Substitutions in a nanobody modelled against an MmcQ/YjbR family protein

The starting design was a 113-residue nanobody (VHH), seated mainly through CDR2 on a largely helical surface of an MmcQ/YjbR family DNA-binding protein from Sphingomonas. All structures and binding outcomes described here were computed, and none was measured.

Target sequence: MTDFLSRIRDIAMLLPGTTEQGGDGEIHFLVKGSPFLRVSGTSSAIHLCVADEGQEPHWSEVTLSADSDWTLVEDRIARSWELVAPTELLEAGGR

Starting design: QVQLQESGGGLVQPGGSLRLSCAASGTAISSLLMGWYRQAPGKERELVASILLSGRTFYAESVEGRFTISRDNVKNTLYLQMNSLKPEDTAMYYCRDADYNSWGQGTQVTVSS

In silico complex, binder last:
Amino acid sequence: MTDFLSRIRDIAMLLPGTTEQGGDGEIHFLVKGSPFLRVSGTSSAIHLCVADEGQEPHWSEVTLSADSDWTLVEDRIARSWELVAPTELLEAGGR
Amino acid sequence: QVQLQESGGGLVQPGGSLRLSCAASGTAISSLLMGWYRQAPGKERELVASILLSGRTFYAESVEGRFTISRDNVKNTLYLQMNSLKPEDTAMYYCRDADYNSWGQGTQVTVSS
């Protein structure tokens, strides 16, 4: 149950240009220096960027559980990366 | 446990093509987060291409439009099709399974005239 962080890290680190930055109580995943995913080290919640059509990206919280649909979680992480990544990476990644 | 074995590397002229294979055993490849990495002499290992559970694919900027990652769930094999090869693509290529942090032995790709 508490091992969801490992799965989140596995997903995030398969997105090009991603680095991990740790700190007290939080792990941040950044694409080319801009954060797109934050995880509390002991929390079942992750924070990622979302945007409605025509709106600026904003942070949103997603709660994880043992019953979470990991394909959906993966998609949300990838979409956050897409909102934050520089255009050069978007031309190279994402399908 | 999963075991990975790469093949398909070799010597090729600039502009040529190669297809790398990564045969997996022990676990169905359809359930794994996988990618291709490369390491040139004196450089750190870098992600080249990845494929998520949904089948979405991602590529490093340096290989965009030239490389294609895919998988065959029946043969339990991951592929990297490499086209329009350049000398800077010369490296040892590795497949990796993130779930078990398993690596293959690597297959050498050398692009030289």

Numbering ran sequentially along each chain, without an antibody scheme. Binder Leu33 (CDR1), Leu47 (framework), Ser50 and Leu52 (CDR2) surrounded target Leu14. Further along CDR2, the backbone at 53 and 54 hydrogen-bonded to target Glu74, and Phe58 lay against target Leu15, Pro16 and Trp81. CDR3 reached target Arg7 and Asp10. Each candidate was made from, and compared with, the best design so far, called the parent sequence.

1. L33Q+F58D altered two hydrophobic binder residues: Leu33 touched target Asp10, Ile11 and Leu14, and Phe58 touched target Leu15, Pro16, Trp81, Gly93 and Gly94. The pair was predicted to be severely damaging. No reliable pose emerged, plausibly because polar groups were costly to bury against these largely nonpolar patches.

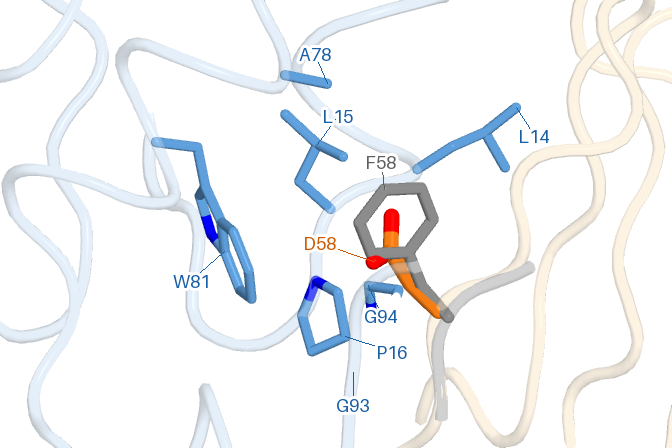
F58D laid onto the parent's pose near target Leu15, Pro16 and Trp81, with the old side chain gray, the new one orange and target residues blue. These views use one predicted model apiece and draw its polar contacts as dashes; the description keeps to bonds found in a majority of the models.

2. In Y59S+D99S, binder Tyr59 had only grazed target Pro16, Ala92 and Gly93, while Asp99 formed a salt bridge with target Arg7 but lay near Asp10. The calculation favored this candidate, which became the parent sequence. Both serines made only marginal contact. Relief of repulsion between the aspartates may have outweighed the lost bridge, although Ser59 could also have contributed.

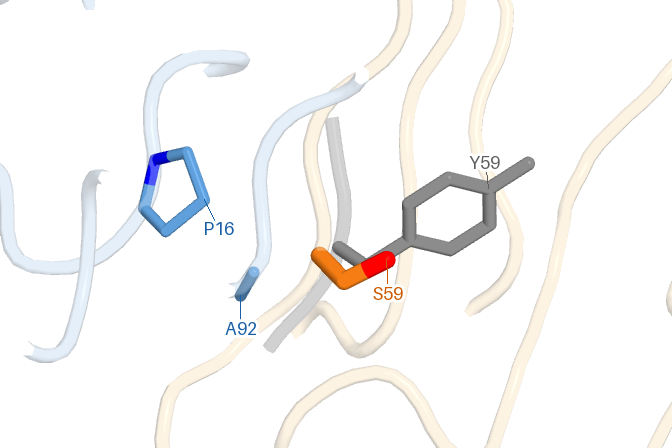
Y59S beside target Pro16 and Ala92.

3. F58G+S59R removed the binder's ring from target Leu15, Pro16 and Trp81 and replaced a peripheral serine. The result was a far poorer predicted binder. Arg59 hydrogen-bonded to the backbone of target Ala92, but Gly58 hardly reached the surface. The pose shifted, and binder Leu52 lost target Leu14 and Glu74, suggesting that the ring had anchored CDR2.

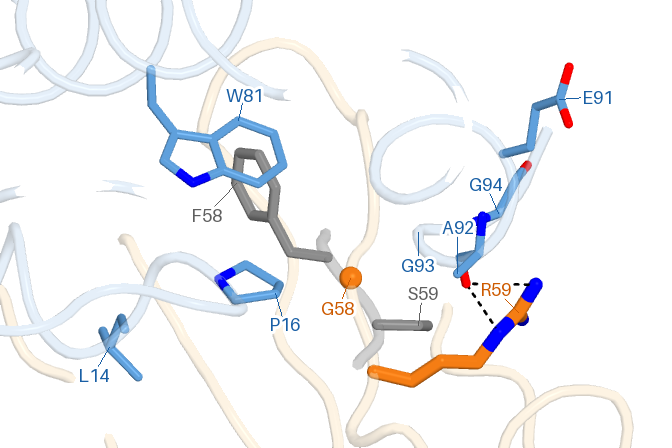
F58G+S59R near target Pro16, Trp81 and Ala92.

4. L52K+L53A changed binder Leu52, which rested on target Leu14 and Glu74, and Leu53, whose backbone bonded to that glutamate. This was expected to hurt greatly, and the complex could not be modelled with confidence. A charged lysine may have suited the neighborhood of target Leu14 poorly.

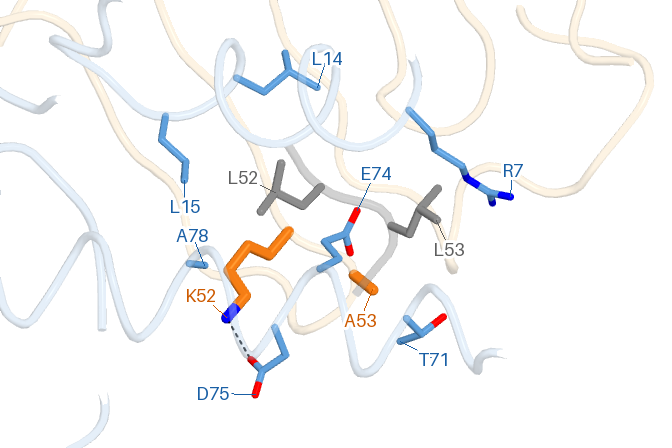
L52K+L53A near target Leu14, Glu74 and Asp75.

5. L33F+L52V enlarged one of the binder leucines flanking target Leu14 and shortened the other. The calculation strongly disfavored the combination and gave no dependable pose. Since both replacements were hydrophobic, shape probably mattered as well as polarity.

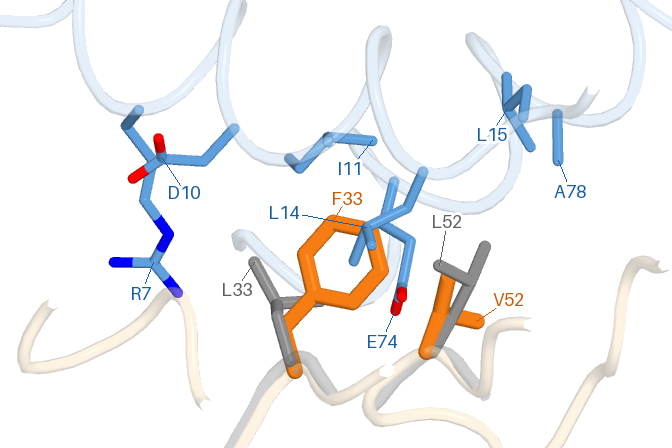
L33F+L52V laid onto the parent's pose around target Ile11, Leu14 and Glu74.

6. L53A+R56K trimmed binder Leu53, bonded through its backbone to target Glu74, and exchanged Arg56, paired with target Glu82. It was predicted to be advantageous and was carried forward. Ala53 kept the hydrogen bond, which needed no side chain. Lys56 kept the salt bridge and also engaged target Arg95, including its backbone. Alanine's success here pointed to Lys52 as the likelier problem in candidate 4.

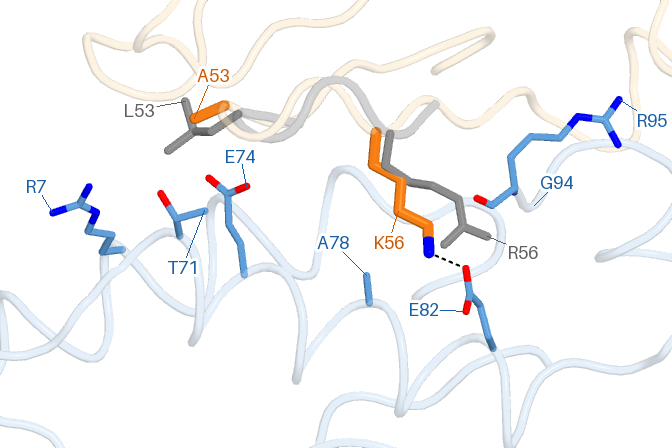
L53A+R56K near target Glu74, Glu82 and Arg95.

7. L52I+K56R rebranched the binder leucine on target Leu14 and Glu74 and returned arginine to the position facing target Glu82 and Arg95. The candidate was a poorer predicted binder. Ile52 only brushed target Glu74 and Ala78, and binder Ser54 lost its backbone bond. Arg56 retained the salt bridge but approached target Arg79. Looser packing, repulsion or both could have been responsible.

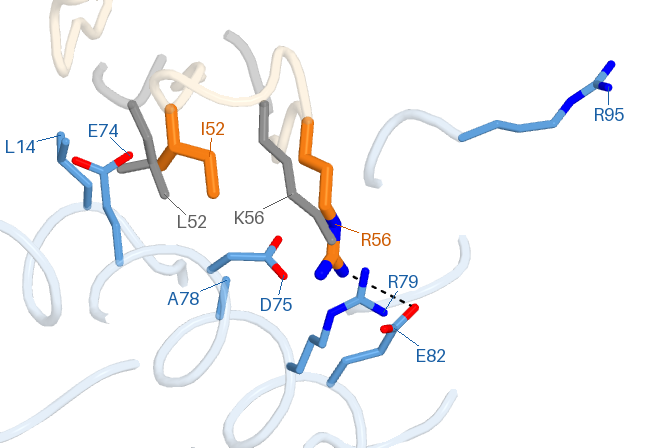
L52I+K56R near target Leu14, Glu74, Arg79 and Glu82.

8. S54L+S99K replaced two binder serines, the first backbone-bonded to target Glu74 and the second just touching target Asp10. These substitutions were expected to hurt. Leu54 met target Thr71 but lost the hydrogen bond, and Lys99 formed no salt bridge, so a useful polar contact seemed to have gone with little in return.

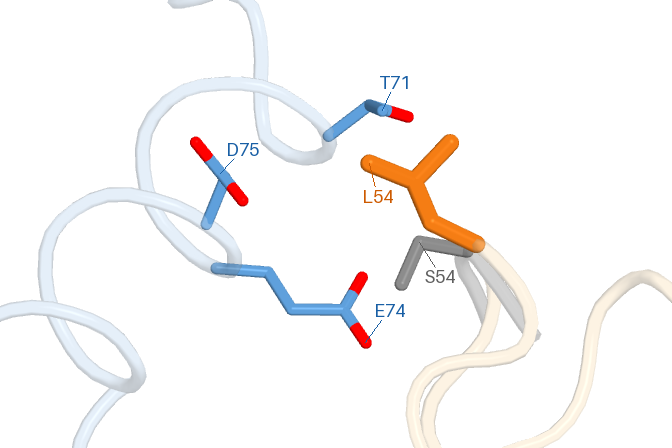
S54L beside target Thr71, Glu74 and Asp75.

9. I51W+S59Q involved binder Ile51, scarcely touching target Leu14, and Ser59, now hydrogen-bonded to the backbone of target Ala92. The pair was heavily disfavored by the calculation. Gln59 still bonded to that alanine, Trp51 found no stable partner, and binder Leu33 lost target Asp10. These modest changes did not explain so large an effect.

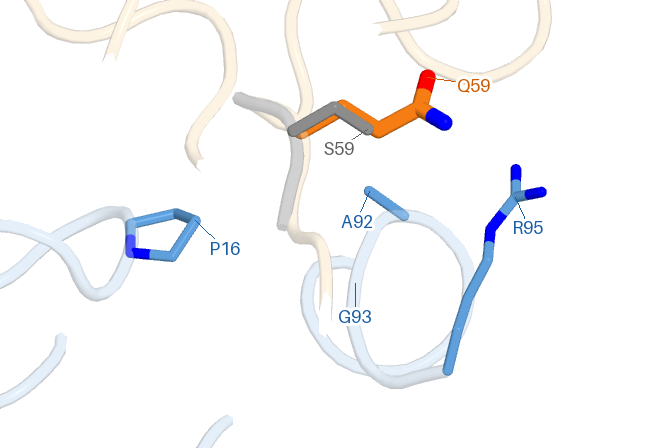
S59Q near target Pro16, Ala92 and Gly93.

10. L33Y+M34F put aromatics at binder Leu33, seated on target Asp10, Ile11 and Leu14, and at Met34, which grazed that leucine. The change was predicted to be damaging. Yet Tyr33 retained all three partners and hydrogen-bonded to target Arg7, while binder Lys56 gained a bridge to target Asp75. A ring could evidently fit at 33, and the contacts left the decline unexplained.

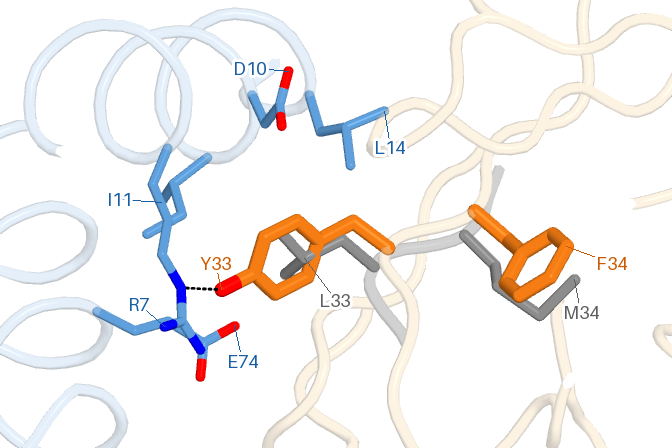
L33Y+M34F near target Arg7, Asp10, Ile11 and Leu14.

11. S54F+F58N added a ring where the binder's backbone met target Glu74 and removed the one covering target Leu15, Pro16, Trp81 and Gly94. A much poorer predicted binder resulted, with no credible pose. Asparagine was probably too small and polar for that patch, though Phe54 may have shared the blame.

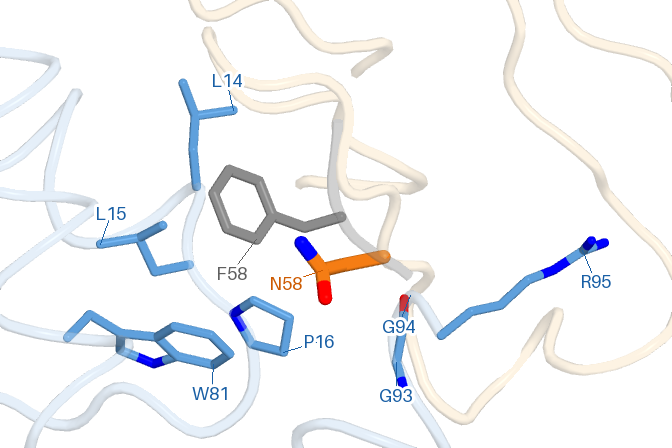
F58N near target Leu15, Pro16 and Trp81.

12. T57V+F58L changed binder Thr57, in faint contact with target Arg95, and made the residue over target Leu15, Pro16 and Trp81 aliphatic. The calculation strongly disfavored it. Leu58 kept those three partners but lost target Gly94, Val57 made no lasting contact, and binder Leu52 left target Leu14. Leucine perhaps could not reproduce the ring's broad, flat face.

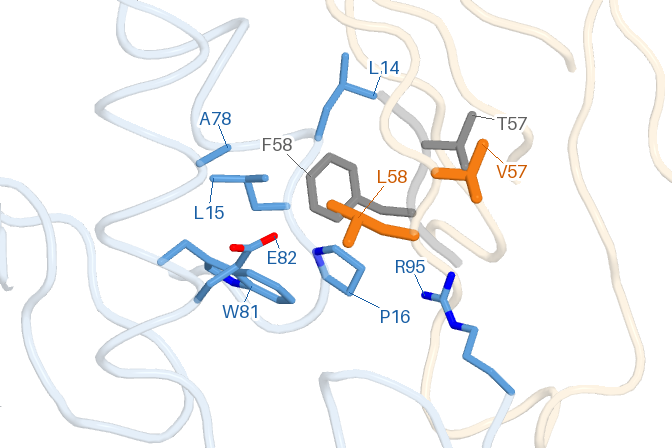
T57V+F58L near target Leu15, Pro16, Trp81 and Arg95.

13. F58V+S59N replaced the same binder ring and the serine bonded to target Ala92. This was expected to hurt substantially. Val58 still reached target Leu15, Pro16 and Trp81, but Asn59 lost the hydrogen bond. As in candidate 12, binder Leu47 came against target Pro16, hinting that the interface had resettled around a smaller side chain.

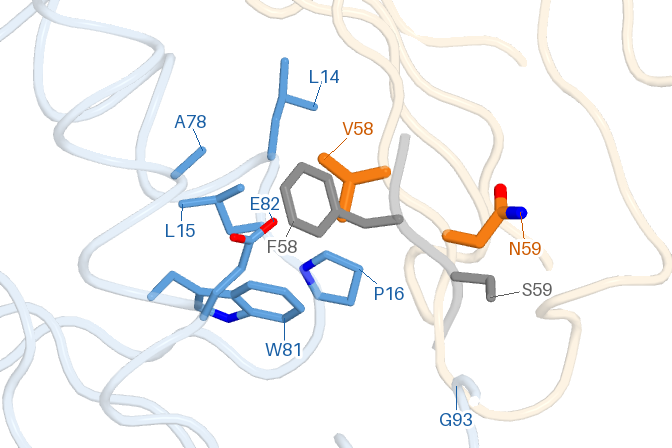
F58V+S59N near target Leu15, Pro16 and Trp81.

14. S50D+T57V altered binder Ser50, which touched target Leu14 and hydrogen-bonded to its backbone, along with the lightly engaged Thr57. The prediction was one of severe damage, and no trustworthy pose was found. Aspartate would lack the hydroxyl donor and place a charge beside a leucine, although Val57 had also appeared in a strongly disfavored candidate.

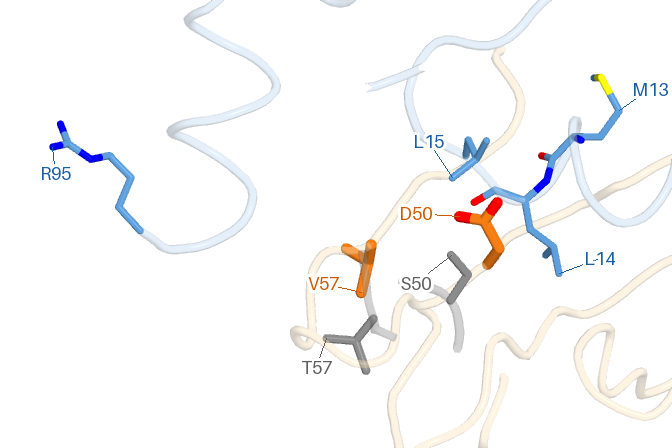
S50D+T57V near target Met13, Leu14 and Arg95.

15. S99G+Y100S shrank two binder CDR3 residues: Ser99 skimmed target Asp10, and Tyr100 had no consistent partner. The candidate was a better predicted binder and became the parent sequence. Contacts at both positions were essentially unchanged, so any benefit was presumably indirect, perhaps through loop conformation.

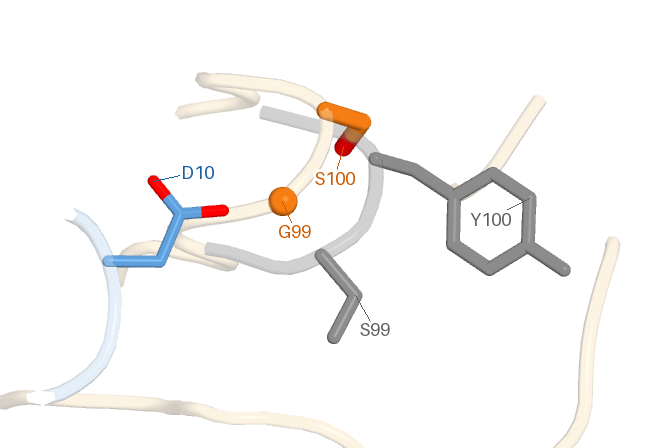
S99G+Y100S beside target Asp10.

16. L33F+F58G enlarged the binder residue on target Asp10, Ile11 and Leu14 and stripped the side chain from the Leu15, Pro16 and Trp81 patch. It was expected to hurt badly, and its placement was unreliable. Each substitution had featured in an earlier steep decline, and added bulk at one site apparently could not offset a gap at the other.

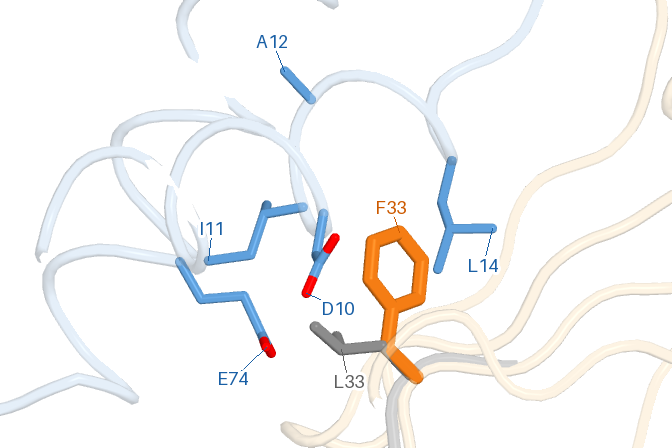
L33F laid onto the parent's pose near target Asp10, Ile11 and Leu14.

17. G35S+A53L enlarged binder Gly35, at the fringe of target Leu14, and Ala53, backbone-bonded to target Glu74. The calculation disfavored the pair. Ser35 remained marginal. Leu53 kept its bond and leaned on the glutamate, but binder Ser54 lost both hydrogen bonds it had made to that residue in the parent, possibly through crowding.

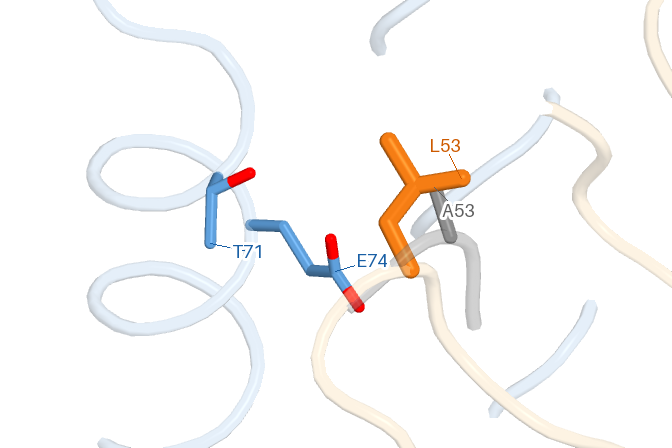
A53L beside target Thr71 and Glu74.

18. M34A+A53L combined the same change beside target Glu74 with truncation of binder Met34, which barely reached target Leu14. This too was a poorer predicted binder. Leu53 again pressed on the glutamate, binder Ser54 lost its side-chain bond to it, and binder Glu61 left target Glu88. The recurrence suggested that bulk at 53 interfered with the neighboring serine.

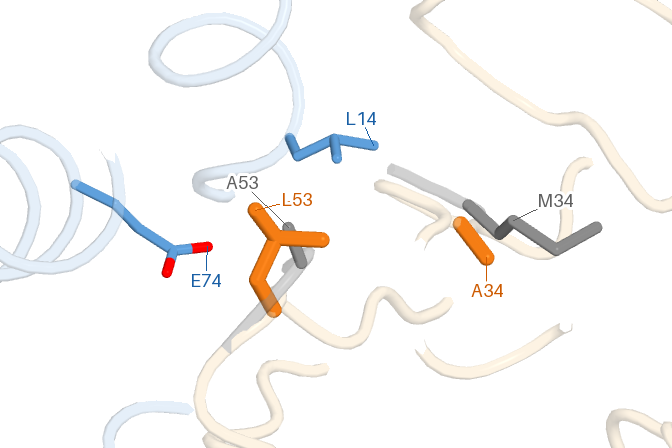
M34A+A53L near target Leu14 and Glu74.

19. S50I+K56L made two polar binder residues hydrophobic: Ser50, bonded to the backbone of target Leu14, and Lys56, paired with target Glu82. The outcome was predicted to be highly damaging, with no convincing pose. Neither new side chain could supply the original polar interaction, which probably contributed.

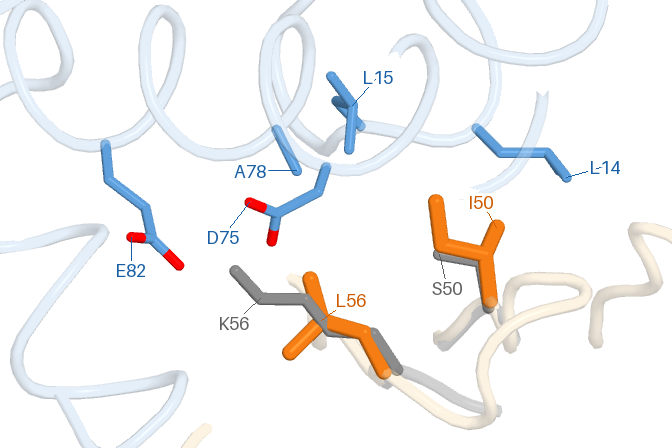
S50I+K56L laid onto the parent's pose near target Leu14 and Glu82.

The best design overall was candidate 15, a far better predicted binder than the start, with a confidently modelled interface. It carried L53A+R56K+Y59S+D99G+Y100S.

Final design: QVQLQESGGGLVQPGGSLRLSCAASGTAISSLLMGWYRQAPGKERELVASILASGKTFSAESVEGRFTISRDNVKNTLYLQMNSLKPEDTAMYYCRDAGSNSWGQGTQVTVSS

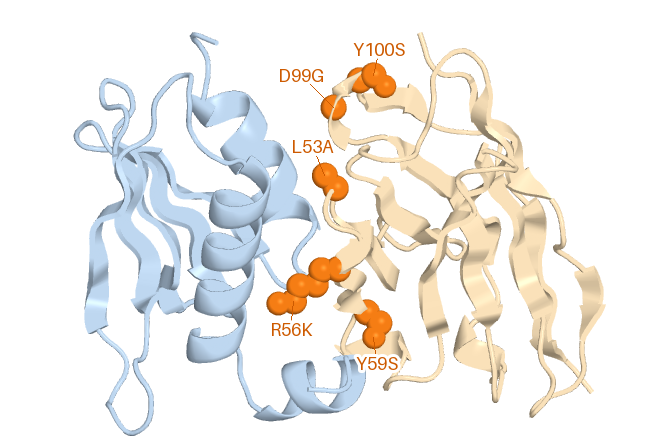
The final complex, with the target pale blue, the binder pale orange and side chains differing from the start as orange spheres.

Because substitutions always came in pairs, preferences at single positions remained inferences. The predictions favored two hydrophobic anchors: binder Leu33, Leu47 and Leu52 around target Leu14, and Phe58 over target Leu15, Pro16 and Trp81. Every candidate that replaced Leu33, Leu52 or Phe58 was disfavored, even when the replacement was hydrophobic.

Around these anchors, the predictions favored a small hydrogen-bond donor at binder position 50 for the backbone of target Leu14, compact Ala53 and Ser54 at target Glu74, and Lys56 opposite target Glu82. Small, uncharged residues suited binder positions 59, 99 and 100. The final model also paired framework Glu61 with target Lys32 and bonded binder Gly65 to target Ala92, although neither position was varied. The changes to avoid appeared to be polar or smaller residues at the anchors, bulk at binder positions 53 and 54, and like charges near target Asp10 or Arg79.